Mutations in an antibody Fv directed at a Clostridium GGDEF domain-containing protein

The starting Fv covered the end of a helix and the adjoining loop on a GGDEF domain-containing protein from Clostridium, a surface mixing aliphatic and small polar side chains. All structures and binding effects described here were computed, not measured.

Target sequence: MAIISIDLNDFKIVNDTMGHNVGDELLCDFAKILKLTFEKYGFIGRMGGDEFIVILSGHDVTKVKKIIREFNNNILSFNTINNKKYKISASCGYAIRKKDEIISLKEVYKKADKNMYLNKRELKLASNNKEVISK

Starting Fv: VH: QVQLVESGAEVKKPGSSVKVSCKASGGTFSNRSLSWVRQAPGQGPEWMGGIFPGPGLTKYAPKFQGRVTITADDFAGTVYMELSSLRSEDTAMYYCAKIDFSREGPFFGVWGKGTTVTVSS VL: QSVLTQPPSVSAAPGQKVTISCSGSSSNIGSYSVSWYQQLPGTAPKLLIYDNNKRPSGIPDRFSGSKSGTSATLGITGLQTGDEADYYCGTKDSSSNNLFVFGGGTKLTVL

Co-folded model of the target and the binder:
């Protein structure tokens, strides 16, 4: 069993700079990408405004990594072929409960969420470094 | 290794339509990454359109909008391109090509061998 | 007429270096990455360079790419007779609503 925690980057910025109607369009587009990628593998849940959870059963680390690569490729395809005012960006983290492991679903989610947060920090650090270099 | 195979060469009369297919083999990938690129004799390639991830998601070059239709059979792993109202200038080699995406843009990583469509009276 | 301009031909002797230019605008090369394609006589195009300067597996390092402003360059060193081909640049063009446009092509002759 695997859990993927997903956060839609820059959602507040889009709402603040482009308005809530554009932010709603972004959410609709993102939901389509989530369904396109994950609906065939498991359950998709929305945890909040810009936070999502995917629950997968019967997948190992190799398969989960492959599914996350598929997700990222679908985002890249969307951003390239559509001329939206925004680009979709998401942070992901996953955790796997092995068949013989005795941990709760809540504990697996906490691990996935921690890994998602680390990915989000990495993306922010890369963005800040680019800004400093371009000065 | 992914391989792309187009349907056989065709000879058509002006005003008719042609439908060519592309089948992917030799790996796992979505047929929803295939584009059609044509090349008239002595000319450079032209992107005609492609099918992309998502239900009913196709995109066409403006030059071919209204004459080209690209469809997919996901179960068969096959993509079709139909070009209508054929003219002599539609005589070309037609390639199936796999589009790939990076953060900086698209590119074509895998190409079929192509199929000839000849339009003559 | 392509929005990406390439010289119609270039030539050089075996062992030498050539460069092939591709000139565009802010709506294409200036905004999106460039890829390069080799077309040997009687064959389909083949990817040589993507993301401006990256080589796919199997392409030797004597092929290189670069981009500056609205122009891109393909470099070929250690020229071989088997490099005689047509070469095309390509990128997205937002001004024409084209997901992808190719240059007019450059014929490389190895003398």
């Amino acid at each position: 069993m695997a859990i993927i925690s997903i956060d839609l980057n820059d959602f507040k910025i889009v709402n603040d700079t482009m308005g809530h109607n554009v932010g709603d369009e972004l959410l609709c587009d993102f939901a389509k990408i989530l369904k396109l990628t994950f609906e065939k593998y498991g359950f998709i849940g929305r945890m909040g405004g810009d936070e999502f959870i995917v629950i997968l059963s019967g997948h190992d680390v190799t398969k989960v990594k492959k599914i996350i690569r598929e997700f990222n490729n679908n985002i890249l395809s969307f951003n390239t072929i559509n001329n939206k005012k925004y680009k979709i960006s998401a942070s992901c983290g996953y955790a796997i409960r092995k068949k013989d492991e005795i941990i709760s679903l809540k504990e697996v989610y906490k691990k996935a969420d921690k890994n998602m947060y680390l990915n989000k920090r990495e993306l922010k650090l890369a963005s800040n470094n680019k800004e400093v270099i371009s000065k | 290794q992914v391989q792309l195979v187009e349907s056989g060469a065709e000879v058509k009369k002006p005003g008719s339509s042609v439908k060519v297919s592309c089948k992917a083999s030799g790996g796992t990938f979505s047929n929803r990454s295939l584009s059609w690129v044509r090349q008239a004799p002595g000319q450079g390639p032209e992107w005609m359109g492609g099918i992309f991830p998502g239900p009913g998601l196709t995109k066409y070059a403006p030059k071919f909008q209204g004459r080209v239709t690209i469809t997919a059979d996901d179960f068969a792993g096959t993509v079709y391109m139909e070009l209508s109202s054929l003219r002599s200038e539609d005589t070309a080699m037609y390639y199936c090509a796999k589009i790939d995406f990076s953060r900086e843009g698209p590119f074509f990583g895998v190409w079929g061998k192509g199929t000839t469509v000849t339009v003559s009276s | 007429q392509s929005v990406l301009t390439q010289p119609p031909s270039v030539s050089a002797a075996p062992g030498q270096k050539v460069t092939i230019s591709c000139s565009g605008s802010s709506s294409n090369i200036g905004s999106y990455s460039v890829s390069w394609y080799q077309q040997l006589p009687g064959t389909a195009p083949k990817l040589l360079i993507y993301d401006n300067n990256k080589r796919p597996s199997g392409i030797p390092d004597r092929f290189s790419g670069s981009k500056s402003g609205t122009s891109a360059t393909l470099g070929i060193t250690g020229l071989q007779t088997g490099d005689e081909a047509d070469y095309y640049c390509g990128t997205k063009d937002s001004s024409s609503n084209n997901l992808f446009v190719f240059g007019g092509g450059t014929k490389l002759t190895v003398l």

Numbering is sequential along each chain, and binder residues are marked VH or VL. VH Phe101 lay across target Leu76, Ser77, Thr80 and Ile81, while VH Phe52, VH Leu57 and VL Leu99 also gathered around Ile81.

1. VH Ser102→Arg replaced a CDR-H3 serine that grazed target Leu76 and Thr80. Predicted binding was reduced. The complex could not be modelled reliably, so a poor fit of the long cationic side chain is only a possible explanation.

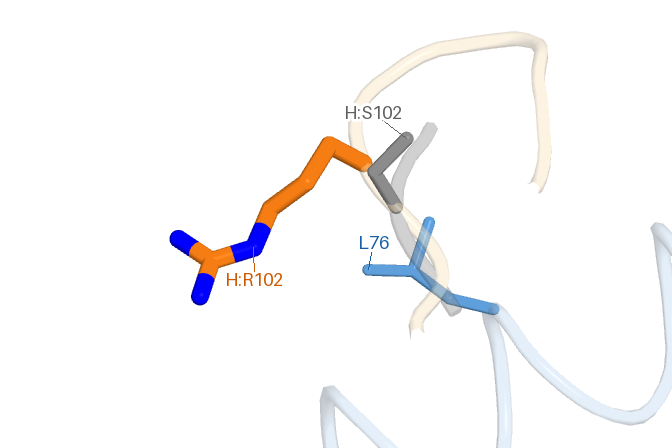
VH Ser102→Arg beside target Leu76, with the old side chain in gray, the new one in orange and the target in blue. Dashes in these pictures mark polar contacts in a single prediction; the discussion ignores those that don't recur across predictions.

2. VH Ser102→Asn made a smaller, neutral change to the same serine near target Leu76 and Thr80. This variant was also a poorer predicted binder, and its placement was uncertain. Since two dissimilar replacements both did harm, the serine may have helped shape the loop.

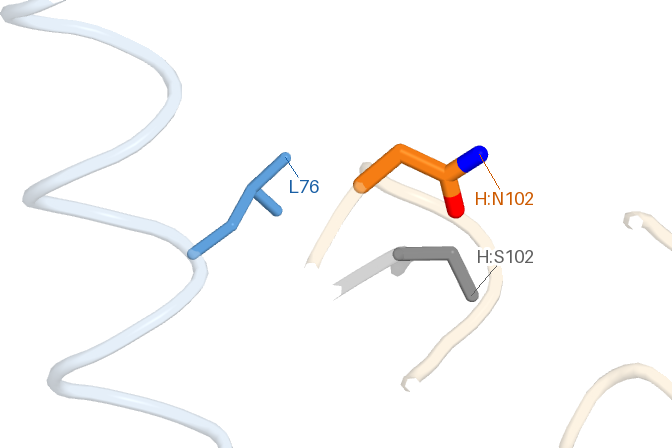
VH Ser102→Asn beside target Leu76.

3. VH Phe52→Trp/VH Ser102→Gly/VL Asn97→Gln enlarged the CDR-H2 ring on target Ile81, removed the side chain near Leu76 and Thr80, and lengthened a CDR-L3 amide that brushed Asn83. The combination was inferior by the score. No dependable structure emerged; extra ring bulk or a more flexible CDR-H3 could have contributed, but the effects were inseparable.

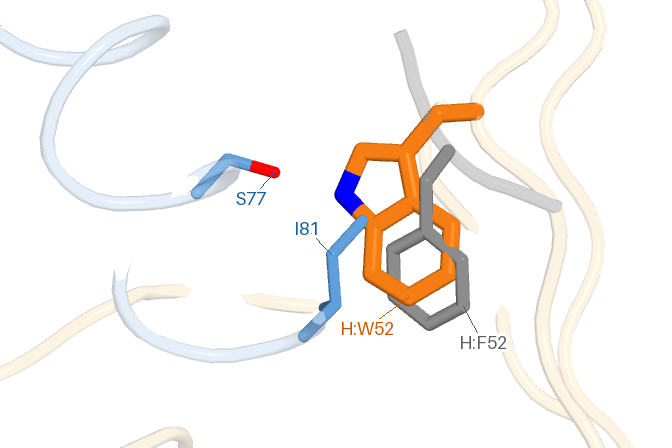
VH Phe52→Trp with target Ser77 and Ile81, the variant superimposed on the earlier pose.

4. VH Phe52→Asp/VH Leu57→Phe/VH Phe101→Ile altered three residues resting on target Ile81, the last also covering Leu76, Ser77 and Thr80. The result was a poorer predicted binder with no well-defined docking. A carboxylate beside a hydrophobic residue was plausibly costly, although no mutation was tested alone.

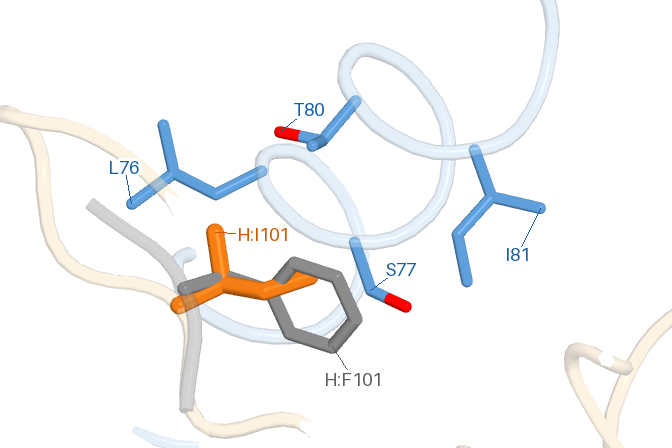
VH Phe101→Ile with target Leu76, Ser77, Thr80 and Ile81.

5. VH Asn31→Met put a flexible, nonpolar side chain at a CDR-H1 position that had no consistent target contact. Predicted binding improved, and the variant became the working design. The methionine made no lasting contact either, so the interface did not explain the gain.

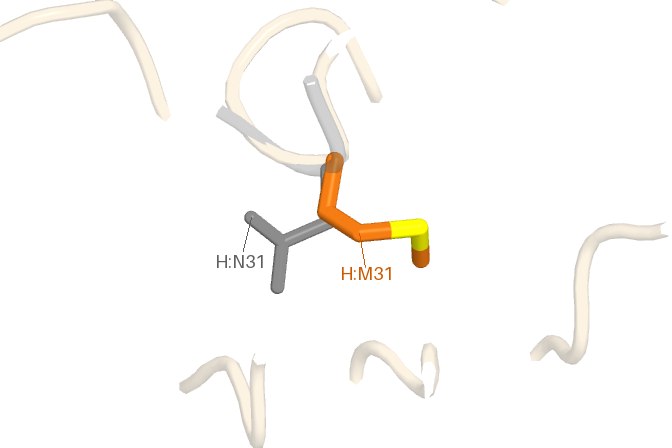
VH Asn31→Met, with no target residue near enough to draw.

6. VH Pro55→Leu replaced a CDR-H2 proline that did not steadily engage the target. Predicted binding was essentially unchanged, and the proline was kept. In a shifted pose, the leucine lay against target Asn74, Ser77 and Phe78, VH Thr28 reached Lys66, and VL Lys92 hydrogen-bonded to Asn83. However, VH Leu57 and VH Lys59 left target Ile81, so gains and losses may have cancelled.

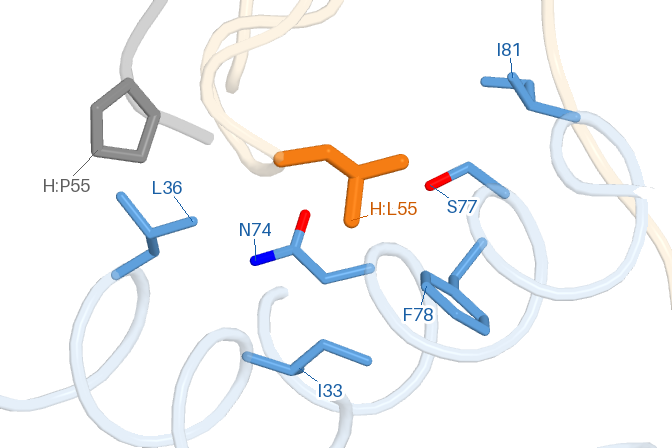
VH Pro55→Leu near target Asn74, Ser77 and Phe78, the old binder superimposed on the new pose.

7. VH Phe52→Tyr/VH Phe101→Ser/VL Leu99→Phe changed three neighbours of target Ile81; the leucine also met Thr80, and VH Phe101 spanned Leu76, Ser77 and Thr80. The variant was far inferior by the score and could not be placed with confidence. Trading a broad aromatic contact for serine was a likely cost, though the other mutations may have shared the blame.

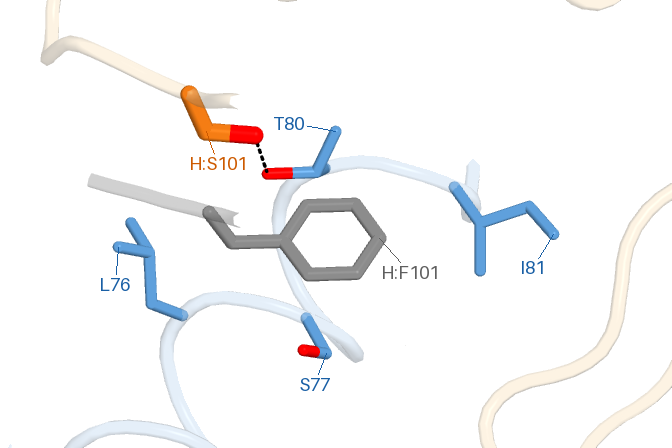
VH Phe101→Ser with target Leu76, Ser77, Thr80 and Ile81.

8. VH Phe52→Met exchanged the ring on target Ile81 for a flexible thioether. Predicted binding was sharply reduced, leaving no trustworthy pose. Hydrophobicity alone was apparently insufficient. The shape of the phenyl ring probably mattered, consistent with the losses in combinations carrying tryptophan, aspartate or tyrosine here.

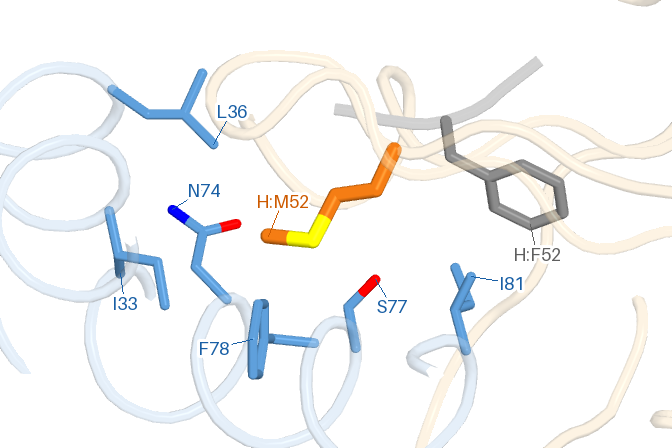
VH Phe52→Met among target Ile33, Leu36, Asn74, Ser77, Phe78 and Ile81.

9. VH Lys59→Leu/VH Phe101→Leu/VH Ser102→Tyr replaced a CDR-H2 lysine lying on target Ile81, the ring over Leu76, Ser77, Thr80 and Ile81, and the serine skimming Leu76. This gave a poorer predicted binder whose contacts were unresolved. The new tyrosine may have been unable to substitute for the adjacent lost ring, but the cause was not isolated.

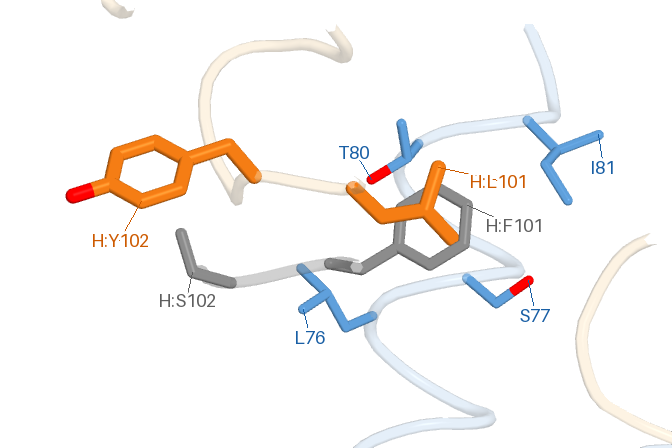
VH Phe101→Leu/VH Ser102→Tyr with target Leu76, Ser77, Thr80 and Ile81.

10. VH Leu57→Val shortened a CDR-H2 side chain that leaned on target Ile81. The variant was superior by the score, and the mutation joined the working design. Valine touched Ile81 only lightly, so added packing did not account for the gain. Its compact, β-branched shape may have suited the local backbone.

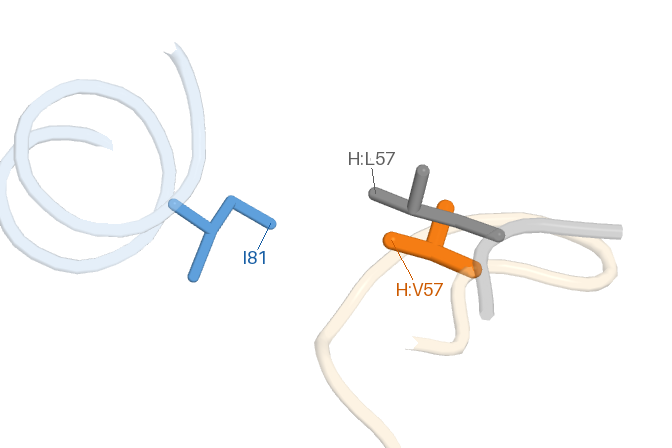
VH Leu57→Val beside target Ile81.

11. VH Lys59→Gln removed the charge from a side chain packed against target Ile81. Predicted binding was reduced, so the lysine stayed. Glutamine still met Ile81, but the Fv moved: VH Pro53 reached target Asn74 and the VH Phe101 backbone hydrogen-bonded to Asn73, while VH Pro106 and VL Leu99 left Thr80. The new contacts perhaps did not compensate for that loss.

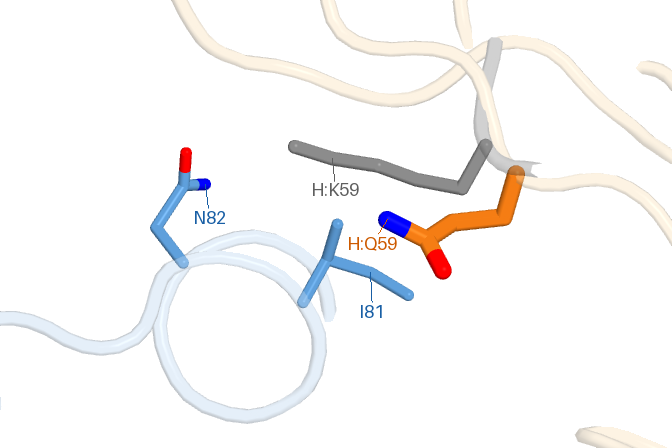
VH Lys59→Gln with target Ile81 and Asn82.

12. VH Ser33→Arg/VH Arg103→Glu/VL Lys92→Arg involved three loops. The CDR-H1 serine had no stable contact, the CDR-H3 arginine grazed target Leu76 and Leu123, and the CDR-L3 lysine hydrogen-bonded to Asn83 and the Thr80 backbone. The variant was a better predicted binder, and all three mutations were carried forward. VH Arg33 formed a salt bridge with target Glu70, hydrogen-bonded to Asn74 and lay against Asn73 and Ser77, whereas VH Glu103 and VL Arg92 only brushed Leu76 and Thr80, respectively. A shift in pose brought CDR-H1 onto target Leu36, Lys40 and Ile67, and drew VH Pro106 and VL Leu99 off Thr80. The new polar contacts plausibly helped, but this trial could not apportion credit.

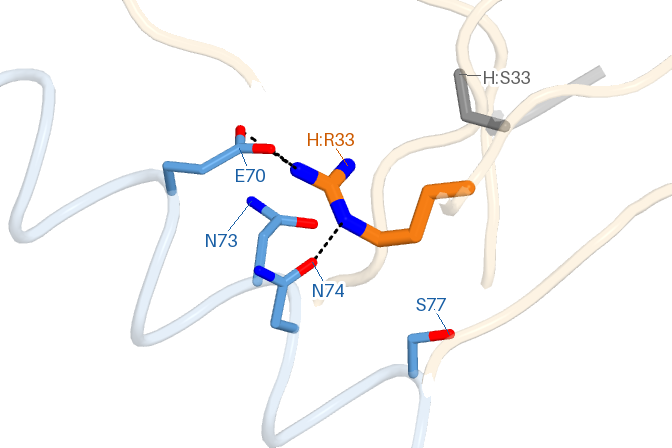
VH Ser33→Arg with target Glu70, Asn73, Asn74 and Ser77.

13. VH Arg32→Leu replaced a CDR-H1 arginine resting on target Leu36. Predicted binding improved, and this became the working design. The leucine had no persistent target contact, but the pose changed and VH Met31 settled against target Leu36, Glu70 and Asn74. VH Thr28, Phe29 and Ser30 lost their contacts with target Ile67, Lys40 and Leu36. The benefit was probably indirect, through repositioning of the loop.

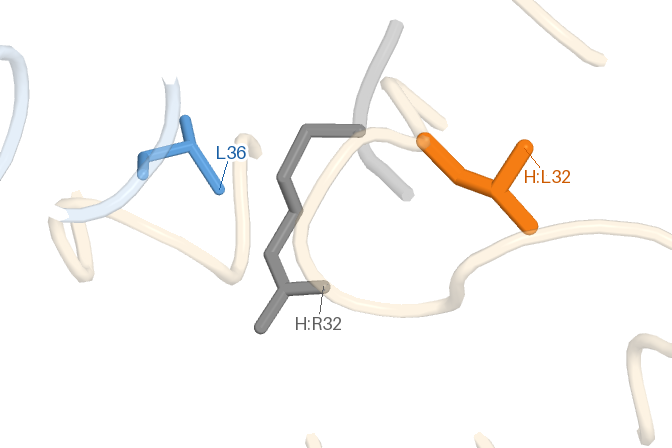
VH Arg32→Leu near target Leu36.

14. VH Ile51→Thr introduced a hydroxyl at a CDR-H2 position in marginal contact with target Ile81. The score was about level, and the mutation was not retained. Threonine was equally peripheral, which suggested that this side chain contributed little to the interface.

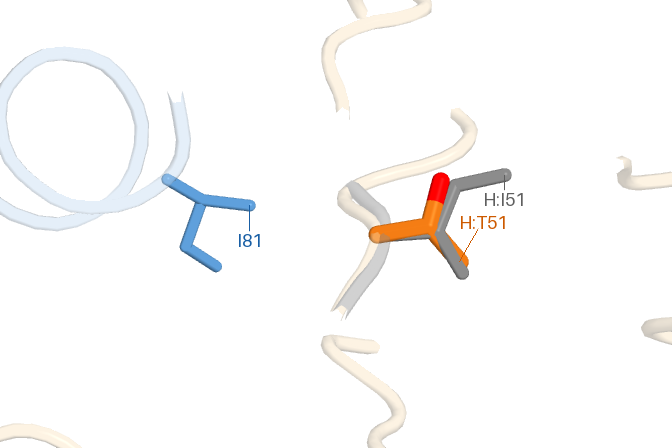
VH Ile51→Thr near target Ile81.

15. VH Arg33→Ser restored the original residue where arginine now hydrogen-bonded to target Asn73, Asn74 and Ser77 and packed against Ser77 and Ile81. The revertant was a much poorer predicted binder and was discarded. Serine scarcely reached Ser77. As the Fv shifted, VH Met31 lost target Asn74 and VH Phe52 lost Leu36 and Asn74, while VH Thr28, Pro53 and Pro55 picked up Lys40, Leu36 and Ser77. This single change isolated the arginine's importance in the working design, probably as a long hydrogen-bond donor holding the Fv against the helix.

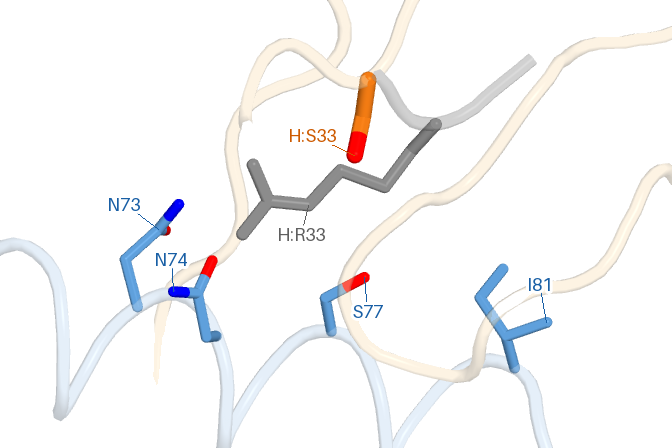
VH Arg33→Ser with target Asn73, Asn74, Ser77 and Ile81.

The best design was that of trial 13, carrying VH Asn31→Met/Arg32→Leu/Ser33→Arg/Leu57→Val/Arg103→Glu and VL Lys92→Arg. It was a far better predicted binder than the starting Fv, with a confidently modelled interface.

Final Fv: VH: QVQLVESGAEVKKPGSSVKVSCKASGGTFSMLRLSWVRQAPGQGPEWMGGIFPGPGVTKYAPKFQGRVTITADDFAGTVYMELSSLRSEDTAMYYCAKIDFSEEGPFFGVWGKGTTVTVSS VL: QSVLTQPPSVSAAPGQKVTISCSGSSSNIGSYSVSWYQQLPGTAPKLLIYDNNKRPSGIPDRFSGSKSGTSATLGITGLQTGDEADYYCGTRDSSSNNLFVFGGGTKLTVL

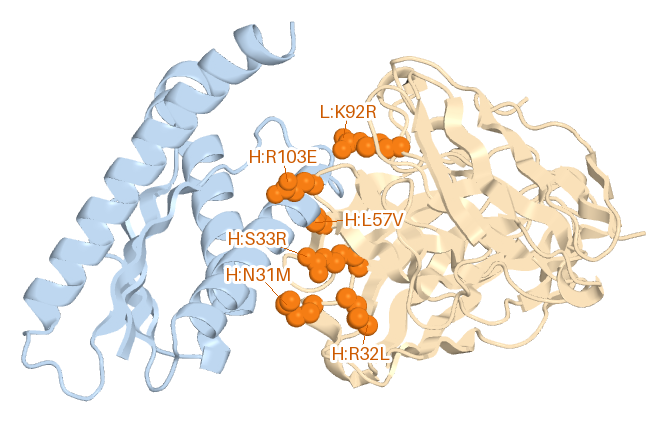
The final complex, with the target in pale blue, the Fv in pale orange and side chains that differ from the start as orange spheres.

Overall, the predictions favored nonpolar packing around target Ile81 combined with hydrogen bonds to the adjacent helix. Arginine at VH 33 supplied those bonds, to Asn73, Asn74 and Ser77. Phenylalanine at VH 52 covered Leu36, Asn74, Ser77, Phe78 and Ile81, and phenylalanine at VH 101 covered Leu76, Ser77, Thr80 and Ile81, although it was only ever replaced in combinations. Around this core, the models preferred methionine at VH 31, leucine over arginine at VH 32, a compact valine at VH 57, and lysine at VH 59, which finally hydrogen-bonded to target Asn83. They disfavored shortening VH Arg33 to serine, replacing either phenyl ring, exchanging VH Lys59 for glutamine, and substituting VH Ser102 despite its slight contact.